Design review of a nanobody against a PemK/MazF family toxin

The nanobody covers a patch of loops and neighbouring strands on its target, a PemK/MazF family toxin from a type II toxin-antitoxin system of Acidobacteriota. This surface mixes prolines, aromatic rings, arginines and exposed backbone.

Target sequence: MASNPCTPNVAPRRGEIWTAYLEPGAKQRHWVLIVSLDARNLSGHAFTVLAVPFASRIAEAPSTLVLPPGETGLPGVSCLRGHFIMTLPKSQLIERTPRSLSASRMREVSAAIRRSFDPEAP

Starting nanobody: QVQLQESGGGLVQAGGSLRLSCAASGTDFSEDSMGWYRQAPGKERELVAGITSDGTTNYADSVKSRFTISRDNAKNTVYLQMNSLKPEDTAVYYCAAQDSEDLPRLYWGQGTQVTVSS

Computed backbone of the complex, before any changes:
Amino acid sequence: MASNPCTPNVAPRRGEIWTAYLEPGAKQRHWVLIVSLDARNLSGHAFTVLAVPFASRIAEAPSTLVLPPGETGLPGVSCLRGHFIMTLPKSQLIERTPRSLSASRMREVSAAIRRSFDPEAP
Amino acid sequence: QVQLQESGGGLVQAGGSLRLSCAASGTDFSEDSMGWYRQAPGKERELVAGITSDGTTNYADSVKSRFTISRDNAKNTVYLQMNSLKPEDTAVYYCAAQDSEDLPRLYWGQGTQVTVSS
Repeated sequence: MASNPCTPNVAPRRGEIWTAYLEPGAKQRHWVLIVSLDARNLSGHAFTVLAVPFASRIAEAPSTLVLPPGETGLPGVSCLRGHFIMTLPKSQLIERTPRSLSASRMREVSAAIRRSFDPEAP
Repeated sequence: QVQLQESGGGLVQAGGSLRLSCAASGTDFSEDSMGWYRQAPGKERELVAGITSDGTTNYADSVKSRFTISRDNAKNTVYLQMNSLKPEDTAVYYCAAQDSEDLPRLYWGQGTQVTVSS
């Protein structure tokens, strides 16, 4: 029962910010950053993405990136915690928001995620 | 339990002004970040103005210098002063509250229509 929901204009892409349900049956939408490679995002054989939901509570840590208010399309600060990376079914993505992170931000994101699991990360 | 009630929308001529208000209940308003979003028919809902719990503001480029967001924590109310309105500002305006949790919820009002005629 594989569906191919991915087309170039509606498929999630790395760096995009989407609303999503984080659990099946949930009614609350959360804002998530798509961090998986576009090879996975665009594949009709991959039914999940890797995503990181944004937190509002600031925590300073090597694996954490704090984004200024408004940058993510949320009115407050958005804190990306690398250890919150999750596998998320594509079917739980609801809506792409108008905002995406820049390439330089995505390099910072990758570094933060790596620091959450890799003892050799700088 | 969180309730956001917008008011102040309406019909206004281009160049005019409107002030939107949003009263909040059922939340710890003083710790929330508050925002105004708008959605025109066929377009994505977009953040136009935000204000943090400590009063730091942010604005979409399309409304900078024309719109001012403010908050009154004693009244649990956030305001959007909209000046020099243009027809492209026509939209449903939504108040939103972002709580301060690790997995924050974003709460929405029901929206108020703003229509700017030329």

Numbering runs sequentially along each chain, not by an antibody scheme. All structures and changes in binding are computed, not measured. Initially, the binder's framework, CDR1 and CDR2 surround target Pro75, while CDR3 spans from target Trp31 across Ser56 to Arg81. Each mutant is made from and compared with the baseline, the best design so far.

D32S changes CDR1's Asp32, which has no steady target contact. Should the binder carry it, its affinity is predicted to rise, and it becomes the baseline. Ser32 makes no steady contact either, although CDR3's hydrogen bonds around target Ser56 and Arg57 rearrange. The contacts offer no direct explanation.

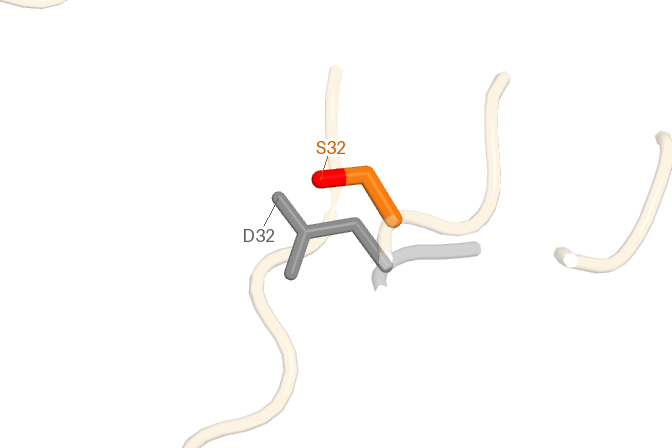
D32S, with no target residue near enough to draw; close-ups show old side chains gray, new ones orange and target residues blue. In every panel, a dashed line is a polar contact in that particular model; the text follows the consensus of the predictions, so the two can differ.

S33H/T52R/L103F replaces Ser33, against target Pro75, Thr52, against target Pro69, and Leu103, against target Pro53, Ala55 and Phe84. It yields a far looser binder in prediction, with no reliable placement. All three side chains grow, so crowding is plausible.

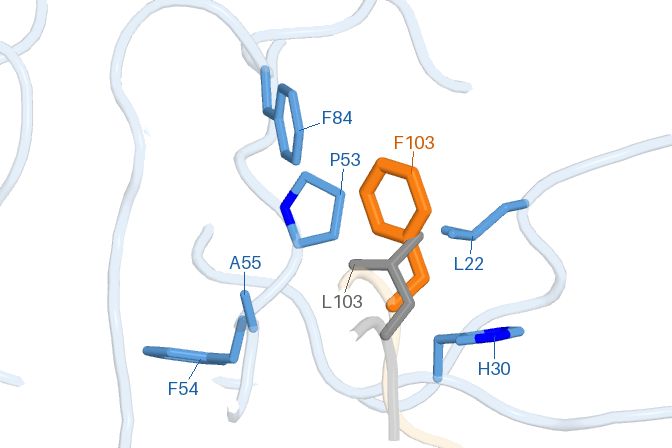
L103F among target Leu22, Pro53, Ala55 and Phe84.

D102A removes a carboxylate that pairs with target Arg81 and hydrogen-bonds to the Arg57 backbone. Here the mutation lowers predicted binding. Ala102 only grazes the target, suggesting that an acid is valuable beside these arginines.

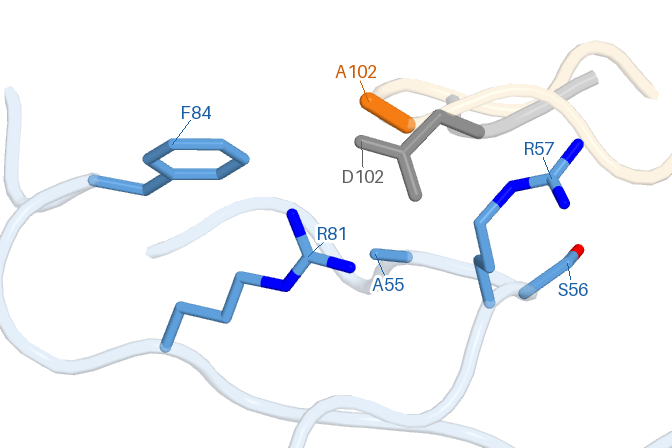
D102A beside target Ser56, Arg57 and Arg81.

D102E/R105H/L106Y lengthens that acid and replaces Arg105, on target Gln28, and Leu106, on target Trp31 and Leu74. Relative to the baseline, modelled binding deteriorates. Glu102 keeps the salt bridge but loses the bond to target Arg57's backbone, while both new rings reach target His30. The longer acid may fit less well, though its effect is not isolated.

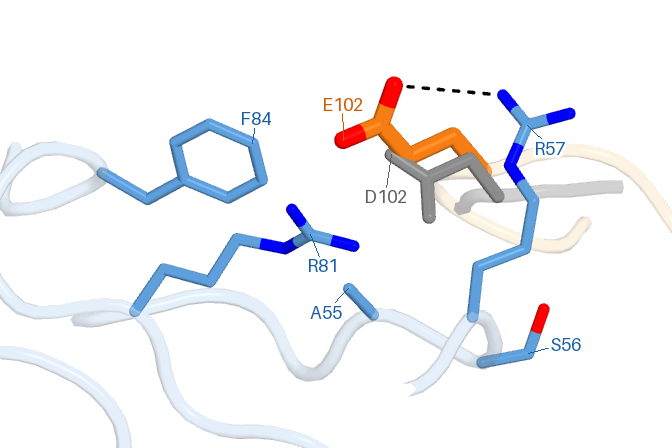
D102E with target Arg57, Arg81 and Phe84.

P104G/R105K/L106F changes Pro104, which rests on target Ala55 and Ser56, along with the same Arg105 and Leu106. The combination appears beneficial to predicted binding and is carried forward. Gly104 makes backbone hydrogen bonds with target His30 and Phe54, and Lys105 stays on target Gln28. Phe106 keeps leucine's packing partners, while its backbone bonds to target Gln28 and Arg29. Glycine supplies the amide hydrogen that proline lacks and may let the loop lie closer, but the three mutations share the credit.

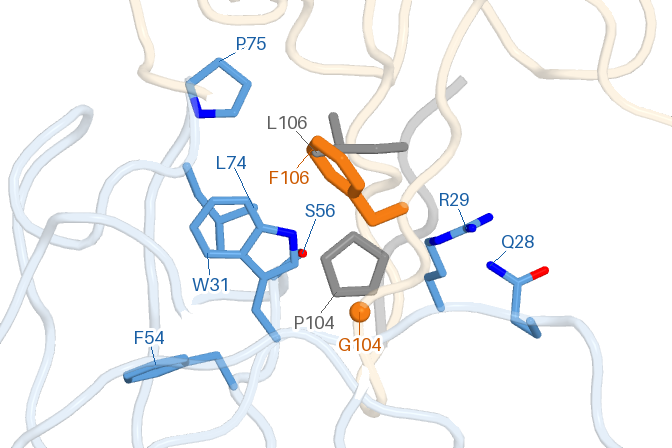
P104G and L106F with target Gln28, Arg29, Trp31, Phe54 and Leu74.

G50A/N58D/K105R alters Gly50, which brushes target Pro75, Asn58, which meets target Pro69 and bonds to the Pro75 backbone, and Lys105, on target Gln28. The computed outcome is a large loss, and the complex is too uncertain to read. One possible cause is that aspartate cannot donate asparagine's hydrogen bond.

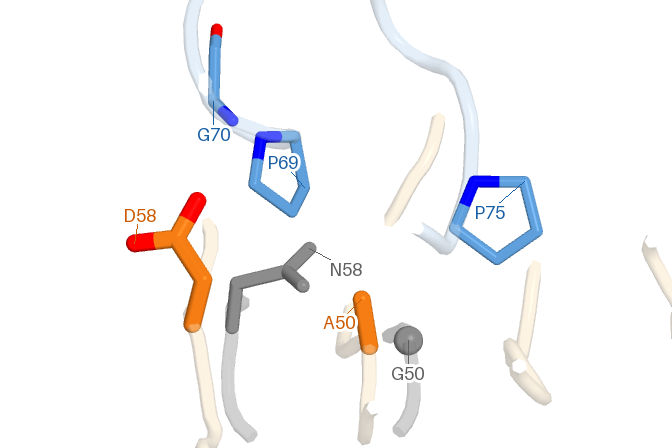
N58D and G50A near target Pro69, Gly70 and Pro75.

G50N/S100I/L103Y changes Gly50 again, with Ser100, at the edge of target Ser56 and Arg57, and Leu103, now against target Leu22, Pro53 and Phe84. With these mutations, affinity is expected to fall sharply. No dependable binding arrangement emerges, perhaps because there is too little room at binder position 50 or 103.

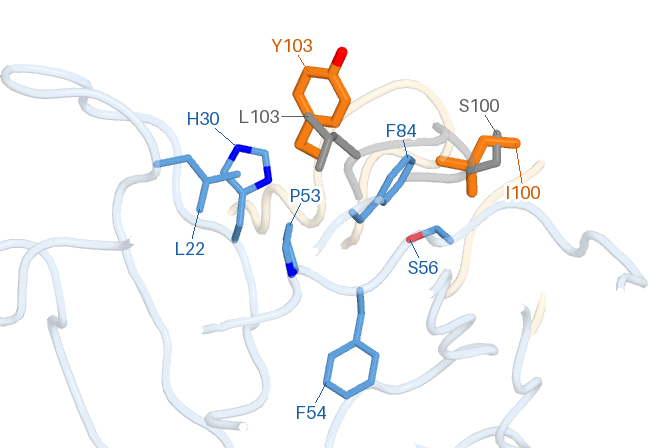
L103Y and S100I laid onto the earlier design's pose, with target Leu22, Pro53, Ser56 and Phe84.

T52S takes a methyl group from Thr52, which leans on target Pro69. It yields a binder predicted to be about equivalent to the baseline and is not kept. Ser52 bonds to the backbone of target Val77, and binder Ile51 to that of target Pro75. These gains may simply offset lost contacts, including the original packing.

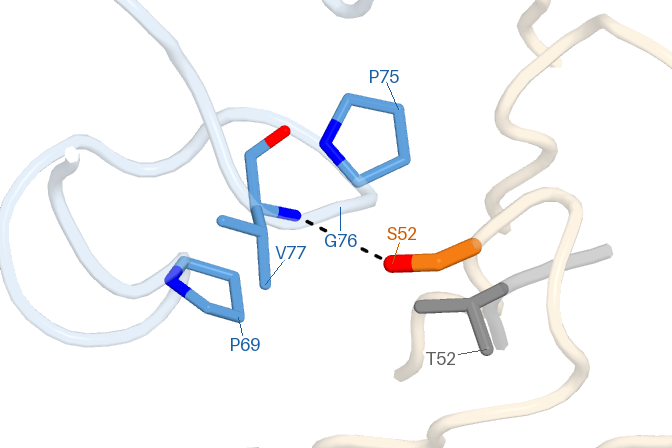
T52S with target Pro69, Pro75 and Val77.

D99F/D102E/K105F replaces Asp99, whose backbone bonds to target Ser56, Asp102, now paired with target Arg57 and Arg81, and Lys105, on target Gln28. Here modelled binding drops greatly. Phe99 keeps its bond and Phe105 adds target His30, but Glu102 loses the Arg57 pairing, and backbone bonds to target Phe54 and Gln28 disappear. Added ring contact seems not to repay those polar losses.

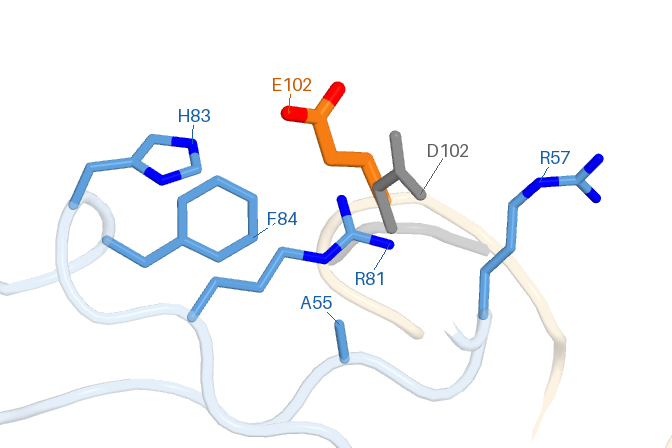
D102E near target Arg57, Arg81, His83 and Phe84.

D99S/K105H/F106W revisits Asp99 and Lys105 and enlarges Phe106, which sits on target Trp31 and Leu74. Against the baseline, predicted binding deteriorates severely, leaving the binder's position unresolved. Tryptophan may be too bulky here, though the other mutations could also be responsible.

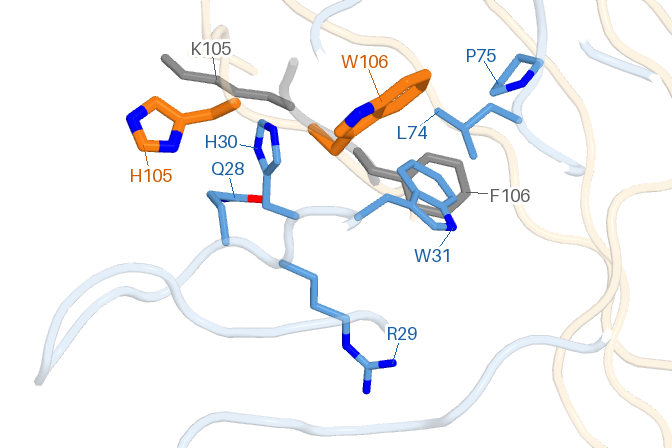
F106W and K105H with target Gln28, Trp31 and Leu74.

S100D/E101Q/L103N changes the lightly engaged Ser100, Glu101, whose backbone bonds to target Ser56 and Arg57, and Leu103 in its hydrophobic patch. It appears strongly detrimental to computed binding. Gln101 loses those bonds, Asn103 turns to target Ala55 and Arg81, and binder Asp102 loses its salt bridges. Giving up the nonpolar anchor may unseat this whole stretch.

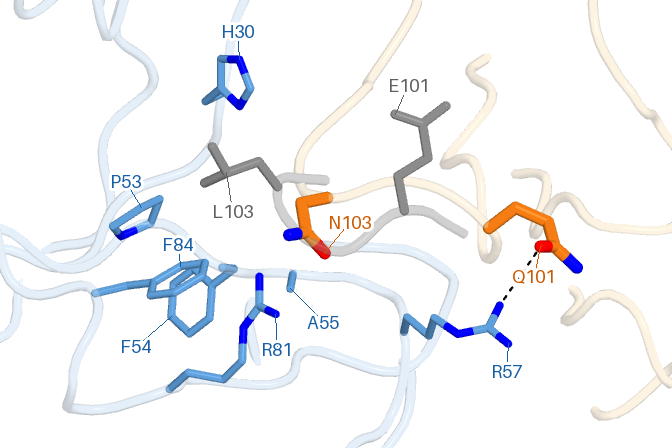
L103N and E101Q with target Ala55, Arg57, Arg81 and Phe84.

K105V puts a short, branched side chain where Lys105 lies along target Gln28. The predicted outcome is a loss. Val105 still touches that glutamine, but binder Phe106 loses its hydrogen bond to it and binder Tyr107 its packing. Lysine may therefore help position its neighbours.

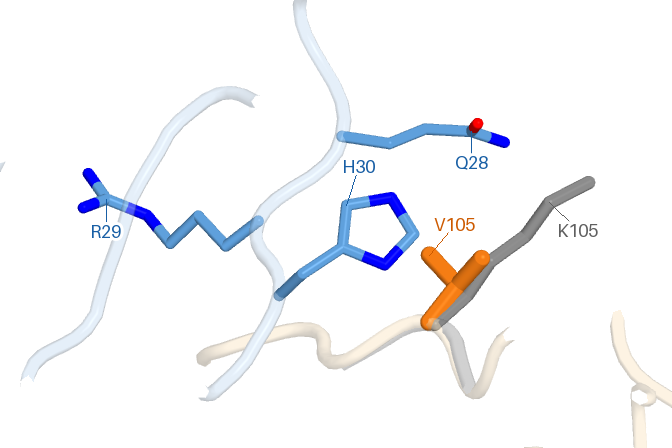
K105V beside target Gln28, Arg29 and His30.

T52V/D102I/G104R replaces Thr52, on target Pro69, the salt-bridging Asp102, and Gly104, bonded to target His30 and Phe54. Should the binder carry these, its predicted affinity falls steeply. Val52 hardly reaches the target, Ile102 cannot pair with arginine, and Arg104 trades glycine's bonds for others to target Ala55, Val77 and Ser78. Removing an acid and adding a base probably suits this positive surface poorly.

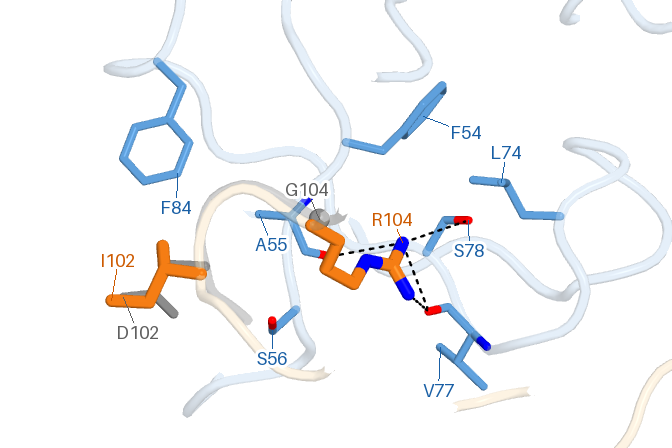
G104R and D102I with target Ala55, Val77, Ser78 and Phe84.

T52V/D102E/G104V starts from the same three residues and contacts. It yields a looser binder in the model. Val52 stays on target Pro69, and Val104 keeps glycine's bonds while adding packing. However, Glu102 misses target Arg57, and binder Phe106 loses its bond to target Gln28, which may outweigh that gain.

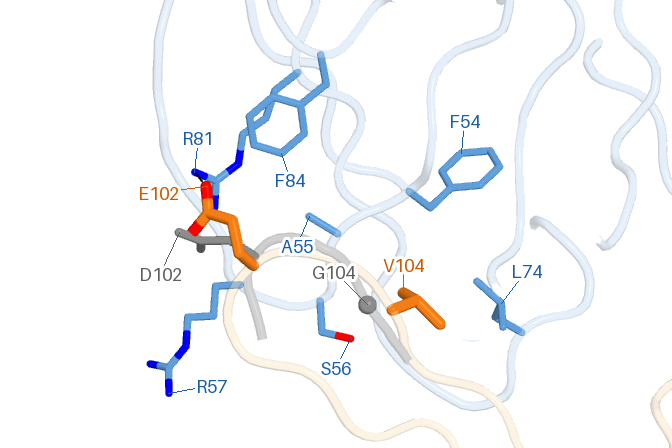
G104V and D102E with target Phe54, Arg57, Leu74 and Arg81.

G35A/G50D/D102F changes two glycines that skim target Pro75, plus the arginine-paired Asp102. Here predicted binding is much lower, with no trustworthy docking. Lost charge pairing and crowding around the proline are both plausible causes.

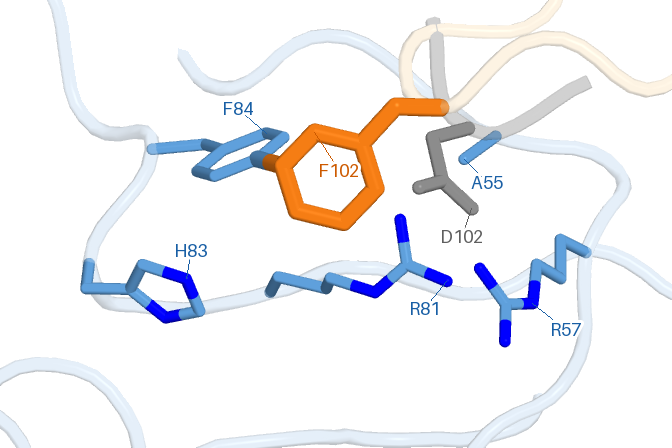
D102F near target Arg57, Arg81 and Phe84.

Q98L/G104H/F106W replaces Gln98, which bonds to target Ser56, Gly76 and Val77, along with Gly104, by target Phe54, and Phe106, on target Trp31. Relative to the baseline, computed binding deteriorates greatly. No clear complex forms in the model, so crowding by the larger rings is only a guess.

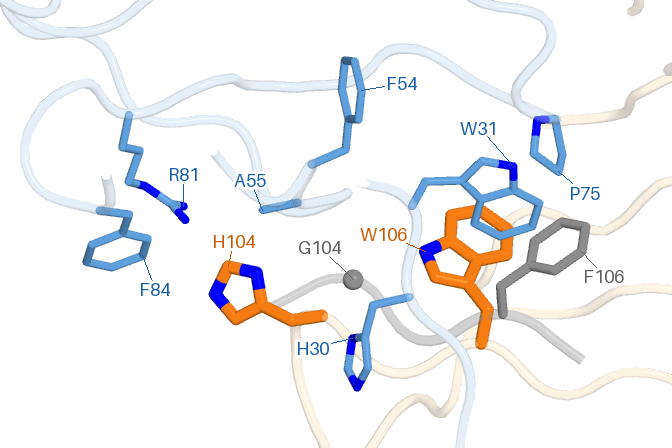
F106W and G104H with target His30, Trp31, Phe54 and Pro75.

E31D/T52S/Q98L changes Glu31, which has no lasting target contact, Thr52, on target Pro69, and the same hydrogen-bonding Gln98. It appears beneficial to predicted binding and becomes the baseline. Leu98 nestles against target Ala55, Ser56 and Leu74, Asp31 grazes target Ser56, and Ser52 and binder Ile51 again bond to target backbone. Since T52S alone changes little, leucine's nonpolar fit is an attractive explanation, but it cannot be separated from E31D or a joint effect.

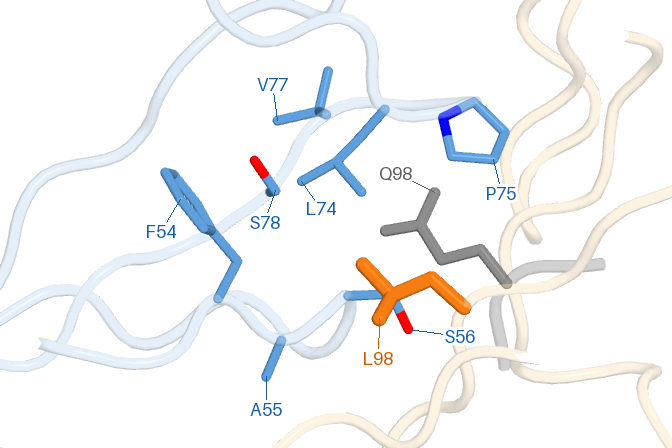
Q98L among target Ala55, Ser56, Leu74 and Val77.

The best design thus carries E31D/D32S/T52S/Q98L/P104G/R105K/L106F. It is predicted to bind far better than the starting nanobody, through a confidently modelled interface.

Final sequence: QVQLQESGGGLVQAGGSLRLSCAASGTDFSDSSMGWYRQAPGKERELVAGISSDGTTNYADSVKSRFTISRDNAKNTVYLQMNSLKPEDTAVYYCAALDSEDLGKFYWGQGTQVTVSS

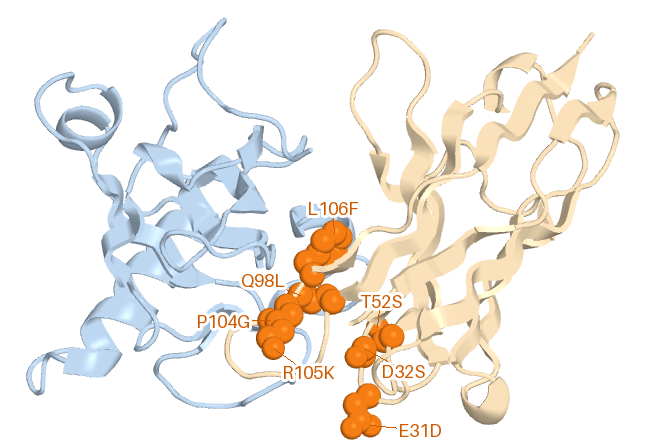
The final complex, with the target pale blue, the binder pale orange and side chains that differ from the start as orange spheres.

The predictions favor a CDR3 that lays its backbone along target Gln28 to His30 and Ser56, held by a few well-sized side chains. Binder position 102 prefers aspartate beside the target's arginines: alanine is worse, as is every combination containing glutamate. Leucine at 103 covers target Leu22 and Phe84, and lysine at 105 does better than valine. Binder Leu98, Gly104 and Phe106 supply nonpolar packing and close backbone approach, although each arrives as part of a group.

Around target Pro75, the favored design keeps small residues at binder positions 33, 35, 50 and 52, with binder Tyr37 and Asn58 donating hydrogen bonds and binder Leu47 packing alongside. The predictions argue against enlarging those small residues, placing an aromatic or polar residue at 103, adding bulk at 104 or using tryptophan at 106, with the caution that these warnings all rest on combined mutations.